The binder, a nanobody, covered a surface made of a helix, the loop that follows it and a nearby strand, where nonpolar side chains lay among charged ones. The target was a RelE/ParE family toxin from a type II toxin-antitoxin system of Serratia. All structures and outcomes described here were computed rather than measured.

Target sequence: MGFIANDNPLAARKMKLLIMEAVIPAARHPRLFRRGRVDGTHEIPLHPNYLLVYQVLETHIRVLRVLHACRQYP

Starting nanobody sequence: QVQLQESGGGSVQPGGSLTLSCAASGYPFSDLTMGWFRQAPGKENEGVAAIFALSRLPTYADSVKGRFTISRDNAKDTVYLRMNSLKPEDTAIYYCASFVSDYERGEGFDYWGQGTQVTVSS

Modelled complex:
Amino acid sequence: MGFIANDNPLAARKMKLLIMEAVIPAARHPRLFRRGRVDGTHEIPLHPNYLLVYQVLETHIRVLRVLHACRQYP
Amino acid sequence: QVQLQESGGGSVQPGGSLTLSCAASGYPFSDLTMGWFRQAPGKENEGVAAIFALSRLPTYADSVKGRFTISRDNAKDTVYLRMNSLKPEDTAIYYCASFVSDYERGEGFDYWGQGTQVTVSS
């Protein structure tokens, strides 16, 4: 949201919708998506350049951050 | 109410290929996030692949990445799972699922097919 909005408010609104699209099924099925690089986390692609990282907790999920997806290795 | 019909399951030898199909009805397909899940005997249900309605991006479980491809055909209201290089550990009942999101309330609903058996035996 703030990470993207500094140059393009419309892109920030689209990113919010993409985050909601990911979070809603993740909250219902916390372990559906691929495991993240840190134990206890999972990752969902939001955009070719961005990943959502969330943590699975006992009764809910916690969104940790949105990462830029241009990492060089697996 | 989303209704889902899986097809394409069967038995193959290791290294073989299958393509699963899931036809959806009862809701605008282009608004559905679609996924494939599987459950092997005695194991928990696991996500295999999903393809998002808005982003159009696929995601895969690590165990199938590079071997399976999820795709959607919005003109035919159908999602596919092309499975290549099948292994005995891919043996499971495969379920098609759809996810309807209420962005205003932040709520979701999921709908499931009946499942189709995939068996990979040497």
């Amino acid at each position: 949201m703030g990470f993207i909005a500094n140059d393009n408010p419309l892109a920030a609104r689209k990113m919010k919708l993409l985050i909601m699209e990911a979070v809603i099924p993740a909250a219902r099925h916390p372990r559906l998506f691929r495991r993240g690089r840190v134990d206890g986390t999972h990752e969902i692609p939001l955009h070719p350049n961005y990943l959502l990282v969330y943590q699975v907790l006992e009764t809910h999920i916690r969104v940790l951050r949105v990462l830029h997806a241009c990492r060089q290795y697996p | 109410q989303v209704q889902l019909q899986e097809s394409g399951g069967g038995s193959v030898q290791p290294g073989g290929s299958l393509t699963l199909s899931c036809a959806a009805s009862g809701y605008p397909f282009s608004d559905l996030t679609m996924g494939w899940f599987r459950q092997a005997p005695g194991k928990e249900n696991e996500g295999v692949a999903a393809i998002f309605a808005l982003s159009r991006l696929p995601t895969y479980a690590d165990s199938v990445k590079g071997r399976f491809t999820i795709s959607r055909d919005n003109a035919k209201d159908t999602v596919y799972l092309r499975m290549n290089s099948l292994k005995p550990e891919d043996t499971a009942i495969y379920y098609c699922a759809s996810f309807v999101s209420d962005y205003e309330r932040g709520e979701g609903f999921d709908y499931w097919g009946q499942g189709t058996q995939v068996t990979v035996s040497s």

Residues are numbered sequentially along each chain, not by an antibody scheme. In the starting model, the binder's CDR2 reached from the target's helix (L17, L18, E21) to its strand (I44 to H47). CDR3 lay along the helix from M20 to R28 and touched H29 in the loop, while framework residues F37 and D62 met the target's L32 and R34. Every edit was made in the binder, and each variant was compared with the running best, at first the starting design.

What S101T+E107I did was raise the predicted binding. In CDR3, S101 had rested against the target's I24, whereas T101 only grazed M20, E21, I24 and P25. Position 107 brushed I24 before and after, and the binder's Y103 exchanged I24 for L17. Adding a methyl group and removing a charge may have suited this largely nonpolar stretch, though neither edit was tested alone. The variant became the running best.

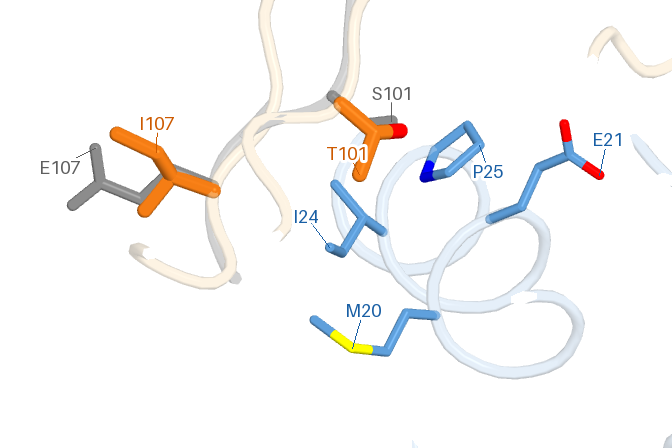
S101T+E107I is shown beside target residues M20, E21, I24 and P25, with old side chains in gray, new ones in orange and the target's residues in blue. Each close-up shows one of several predicted models, with close polar atoms joined by dashes; some don't hold up in repeat predictions, and the text doesn't count them.

Versus the running best, the L54F+D110E variant was predicted to be the weaker binder. In CDR2, F54 kept the leucine's contacts with the target's K14, L17, L18 and E21. In CDR3, E110 preserved the salt bridge to R28 and the hydrogen bond to H29, and its longer chain leaned on both. The binder's Y103 lost E21, but the contacts offered little else to explain the decline.

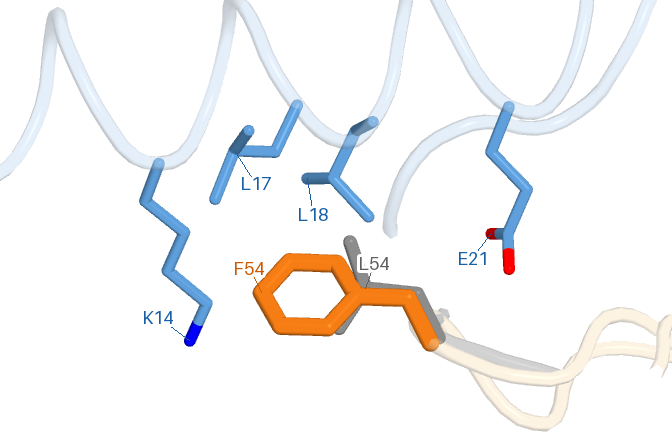
L54F is shown with target residues K14, L17, L18 and E21.

With L54V+T59L, the modelled affinity for the target fell. The shorter V54 lay against L18 and E21 but no longer reached K14 or L17. Also in CDR2, L59 held the target's F33 and let go of P45, and the binder's D62 lost its salt bridge to R34. Thinner coverage of both helix and strand was a plausible cause.

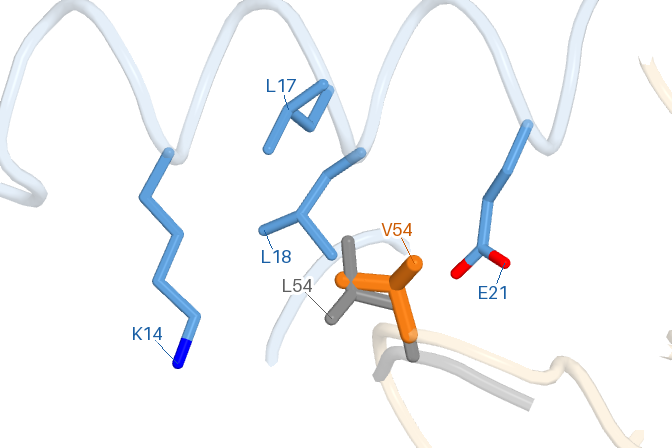
L54V is shown with target residues K14, L17, L18 and E21.

A53L+S55E+I107Q sharply reduced predicted binding. No reliable complex emerged, so the new contacts were unknown. A53 and S55 in CDR2 had both made backbone hydrogen bonds to the target's E21, while I107 had only skimmed I24. A bulky leucine may have crowded this turn, or the new glutamate may have been repelled by E21.

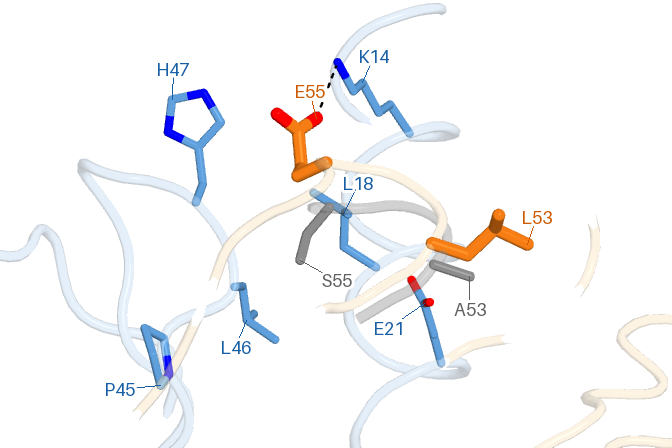
S55E and A53L are shown with target residues K14, L18, E21, P45, L46 and H47.

The L57A+G108P variant was probably a far weaker binder than the running best. Its position on the target was uncertain. L57 in CDR2 had spanned the target's P45 to P48, a reach that alanine lacks. G108 in CDR3 had formed a backbone hydrogen bond to R28, and proline restricts the backbone and has no amide hydrogen. Either change could have been responsible.

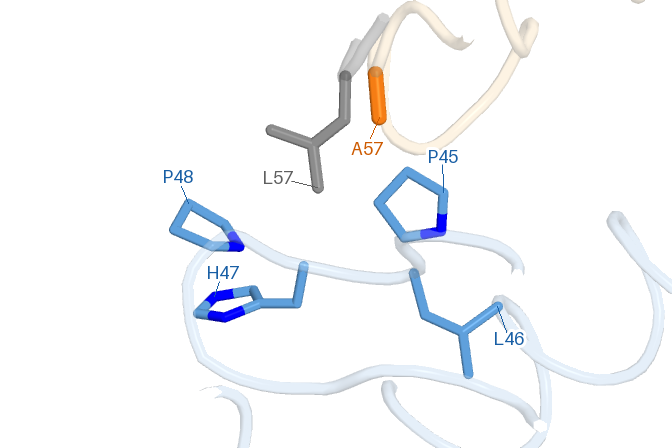
L57A is shown with target residues P45, L46, H47 and P48.

With Y103H+I107L+D110L, the computed affinity dropped steeply. The model could not settle on a binding arrangement. Y103 had covered the target's L17, M20 and E21, and histidine offers a smaller, more polar ring. Leucine could not reproduce the polar bonds from D110 to R28 and H29. The swap at 107, which had only grazed I24, looked milder but could not be judged separately.

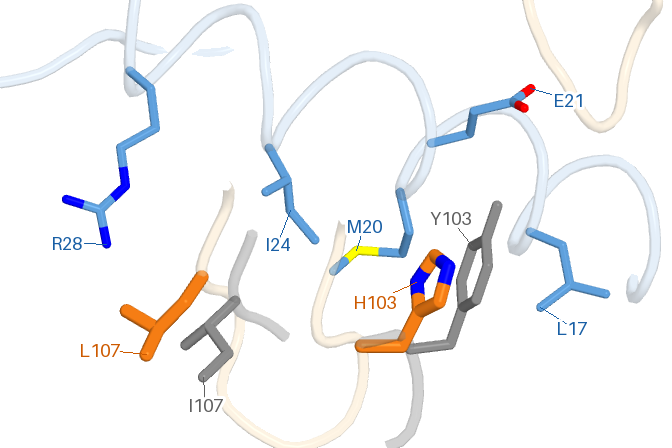
Y103H and I107L are shown with target residues L17, M20, E21, I24 and R28.

What L54M+F99Y did was greatly weaken predicted binding. M54 kept the target's L17, L18 and E21 but lost K14. In CDR3, Y99 sat against P25 and H29 as phenylalanine had, and added a hydrogen bond to H29, which the binder's F37 now also touched. Burying a hydroxyl can cost more than its bond returns, but the contacts did not account for so large a fall.

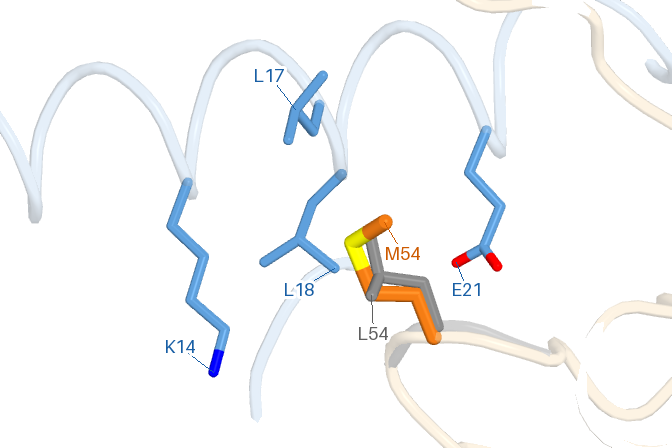
L54M is shown with target residues K14, L17, L18 and E21.

Against the running best, D31K+I107R+F109Y was expected to bind more weakly. Position 31 in CDR1 had no lasting contact with the target in either form, R107 brushed I24 as isoleucine had, and Y109 lost the faint touch of F109 on R28. These peripheral changes explained little, although added positive charge may have been unwelcome near a surface bearing K14 and R28.

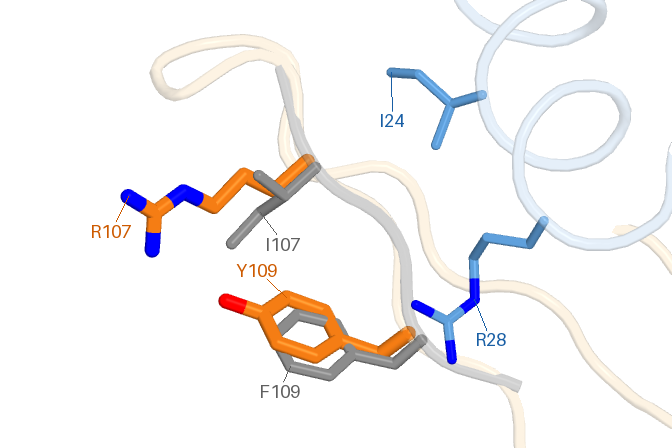
I107R and F109Y are shown with target residues I24 and R28.

With T33V+G108S+D110L, the predicted affinity fell a long way. V33 in CDR1 pressed more closely on the target's E21. S108 lay against I24 and R28, with the backbone hydrogen bond moving from R28 to H29, and L110 touched H29 without the aspartate's polar bonds. Elsewhere, the binder gained contacts with A22, E21 and I24 but lost others with L18, P45 and R34. The extra packing apparently did not compensate for the disturbed polar interactions.

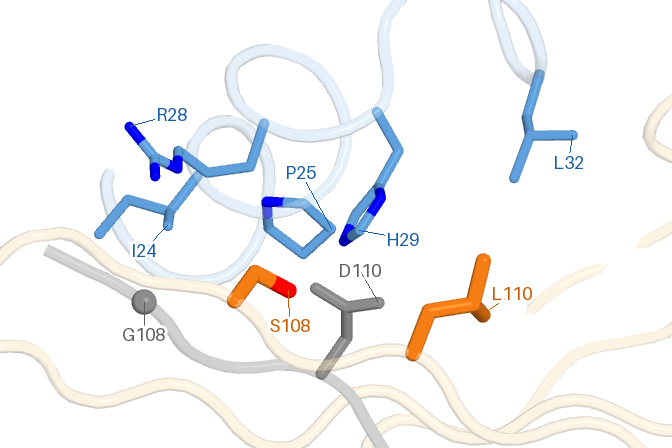
G108S and D110L are shown with target residues I24, P25, R28, H29 and L32.

L57F+T101I lowered the modelled binding. F57 retained the target's P45 and P48 but not L46 or H47, suggesting that a flat ring followed the strand less well than leucine. I101 made firmer contact with E21 and I24, and the binder's F37 and F52 gained H29 and A22. However, Y103 lost E21, and G108 lost its backbone bond to R28.

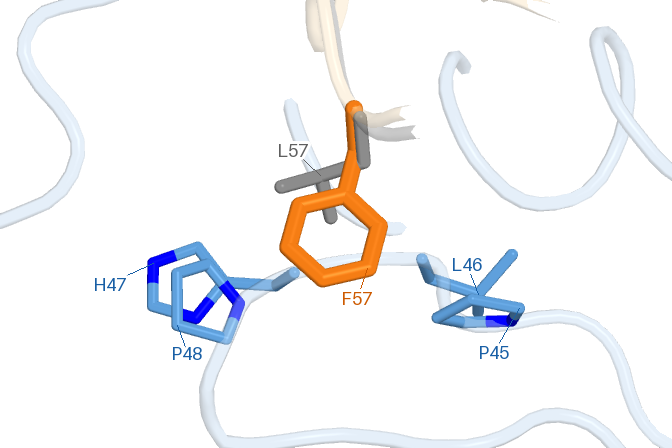
L57F is shown with target residues P45, L46, H47 and P48.

Versus the running best, the A50T+L54F+D110E variant was probably the stronger binder. In CDR2, A50 had only skimmed the target's F33, whereas T50 nestled against L32. F54 covered K14, L17, L18 and E21. E110 lay along R28 and H29, keeping the hydrogen bond to H29 but not the salt bridge. The binder's F37 and F52 gained H29 and A22, while D62 lost R34 and Y103 lost E21.

Because L54F+D110E had fared worse on the same background, A50T made the difference in this combination, perhaps by filling space beside the target's loop. All three edits were carried forward into the new running best.

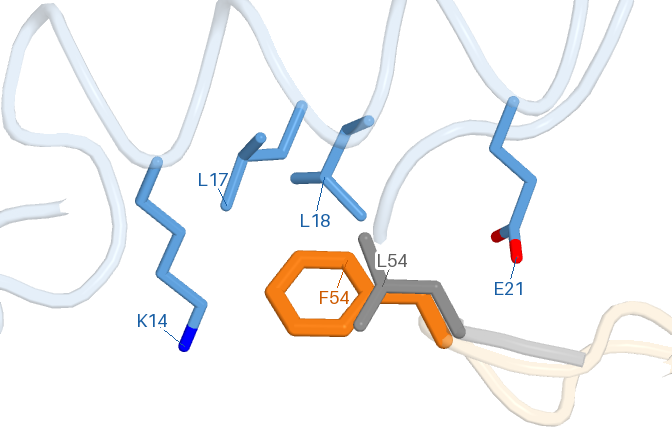
L54F is shown with target residues K14, L17, L18 and E21.

With S55M+G108W, the expected affinity fell sharply. No dependable placement on the target was found. Both original residues were small and made backbone hydrogen bonds, S55 to the target's E21 and G108 to R28. Large side chains may have prevented such a close approach at either site.

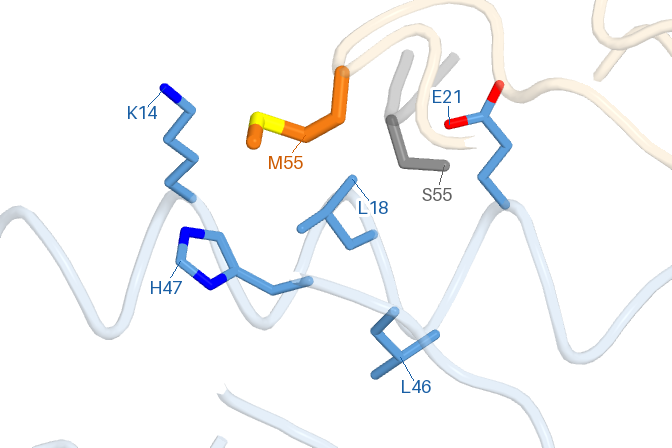
S55M is shown with target residues K14, L18, E21, L46 and H47.

What A53S+G106R did was cut predicted binding severely. S53 kept its backbone bond to the target's E21 and added a further hydrogen bond to it. The binder's T33 also bonded to E21, but S55 no longer did. In CDR3, R106 lay against M20, which glycine had only grazed. Rearranged bonding around E21, or a charge beside nonpolar M20, may have been costly.

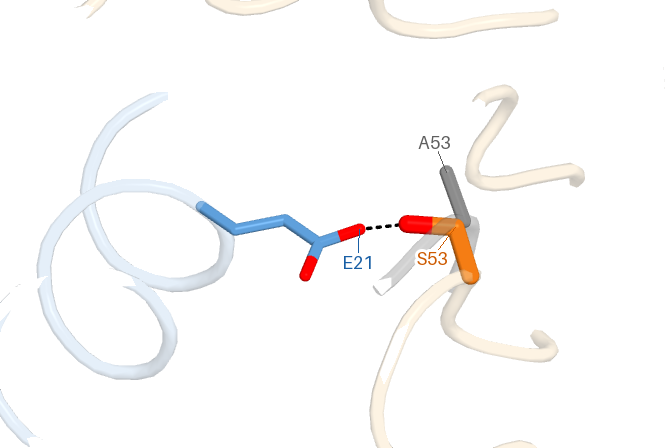
A53S is shown with target residue E21.

The G106L+E110W variant was predicted to bind less well than the running best. L106 settled on the target's M20 and I24, while W110 gave up R28 and H29 for L32. The binder's F99 shifted from H29 to I24 and R28, Y103 regained E21, and framework residue W112 lost H29. The weakened hold on H29, including its hydrogen bond, may have outweighed the new nonpolar contacts.

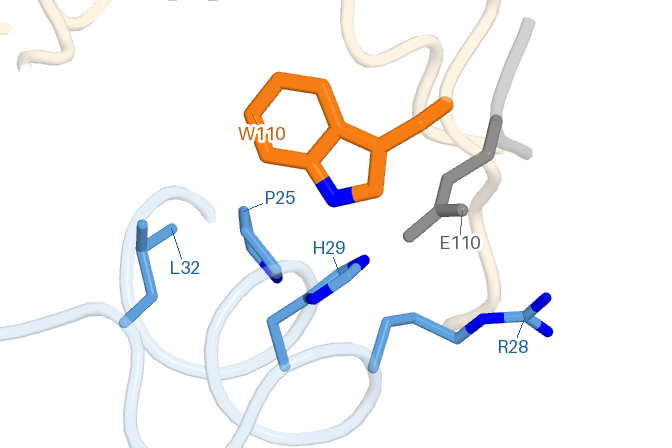
E110W is shown with target residues P25, R28, H29 and L32.

With F52P+A53S+Y103R, the computed affinity dropped greatly. The resulting complex was too uncertain to interpret. F52 in CDR2 had linked the target's E21 and A22 to F33 and I44, and Y103 had covered L17 and M20. Removing both rings probably sacrificed much nonpolar packing, and proline may also have distorted the backbone where position 53 bonded to E21.

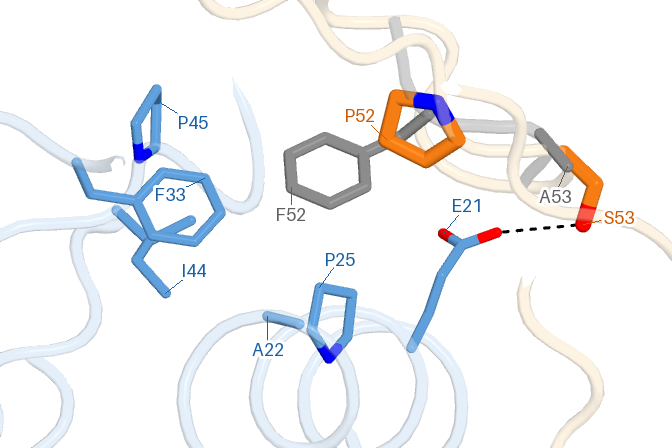
F52P and A53S are shown with target residues E21, A22, P25, F33, I44 and P45.

T33K+P58R greatly reduced predicted binding. The model gave no trustworthy orientation for the binder. T33 had only brushed the target's E21, and P58 in CDR2 had only brushed P45, so lost contacts explained little. Long, charged side chains may not have fitted, or the proline may have helped to shape CDR2.

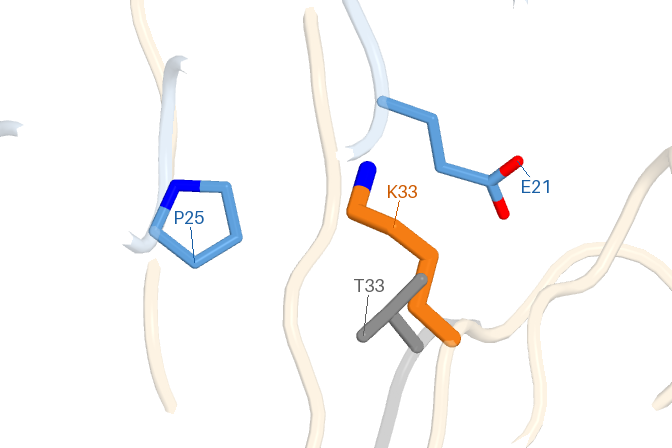
T33K is shown with target residues E21 and P25.

The best design overall carried A50T+L54F+S101T+E107I+D110E. It was predicted to bind far better than the starting nanobody, although its modelled interface was only moderately certain.

Final nanobody sequence: QVQLQESGGGSVQPGGSLTLSCAASGYPFSDLTMGWFRQAPGKENEGVATIFAFSRLPTYADSVKGRFTISRDNAKDTVYLRMNSLKPEDTAIYYCASFVTDYERGIGFEYWGQGTQVTVSS

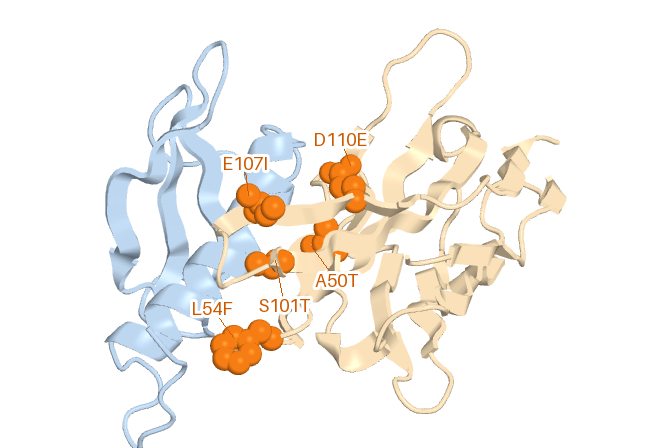
The whole final complex is shown with the target in pale blue, the binder in pale orange and the side chains that differ from the start as orange spheres.

The predictions favored a binder that held the helix, loop and strand together, though most preferences were inferred from combined edits. In CDR2, they favored aromatic F52 between the target's helix and F33, leucine at 57 along the strand, and threonines at 50 and 59 against L32 and F33. Small residues at 53 and 55 allowed backbone bonds to E21, and phenylalanine at 54 covered K14, L17 and L18, though it appeared in an improved design only alongside T50. In CDR3, the favored residues were F99 on P25 and H29, T101 and I107 near I24, Y103 on L17 and M20, glycine at 108 beside R28, and an acidic residue at 110 hydrogen-bonded to H29. The salt bridges to R28 and R34 appeared dispensable.

The predictions argued against replacing the binder's A53, S55 or G108, removing the rings at 52 and 103, putting a nonpolar residue at 110, or adding lysine or arginine around the interface. Additional contacts were not enough by themselves, since several variants gained packing or hydrogen bonds and were still predicted to bind more weakly.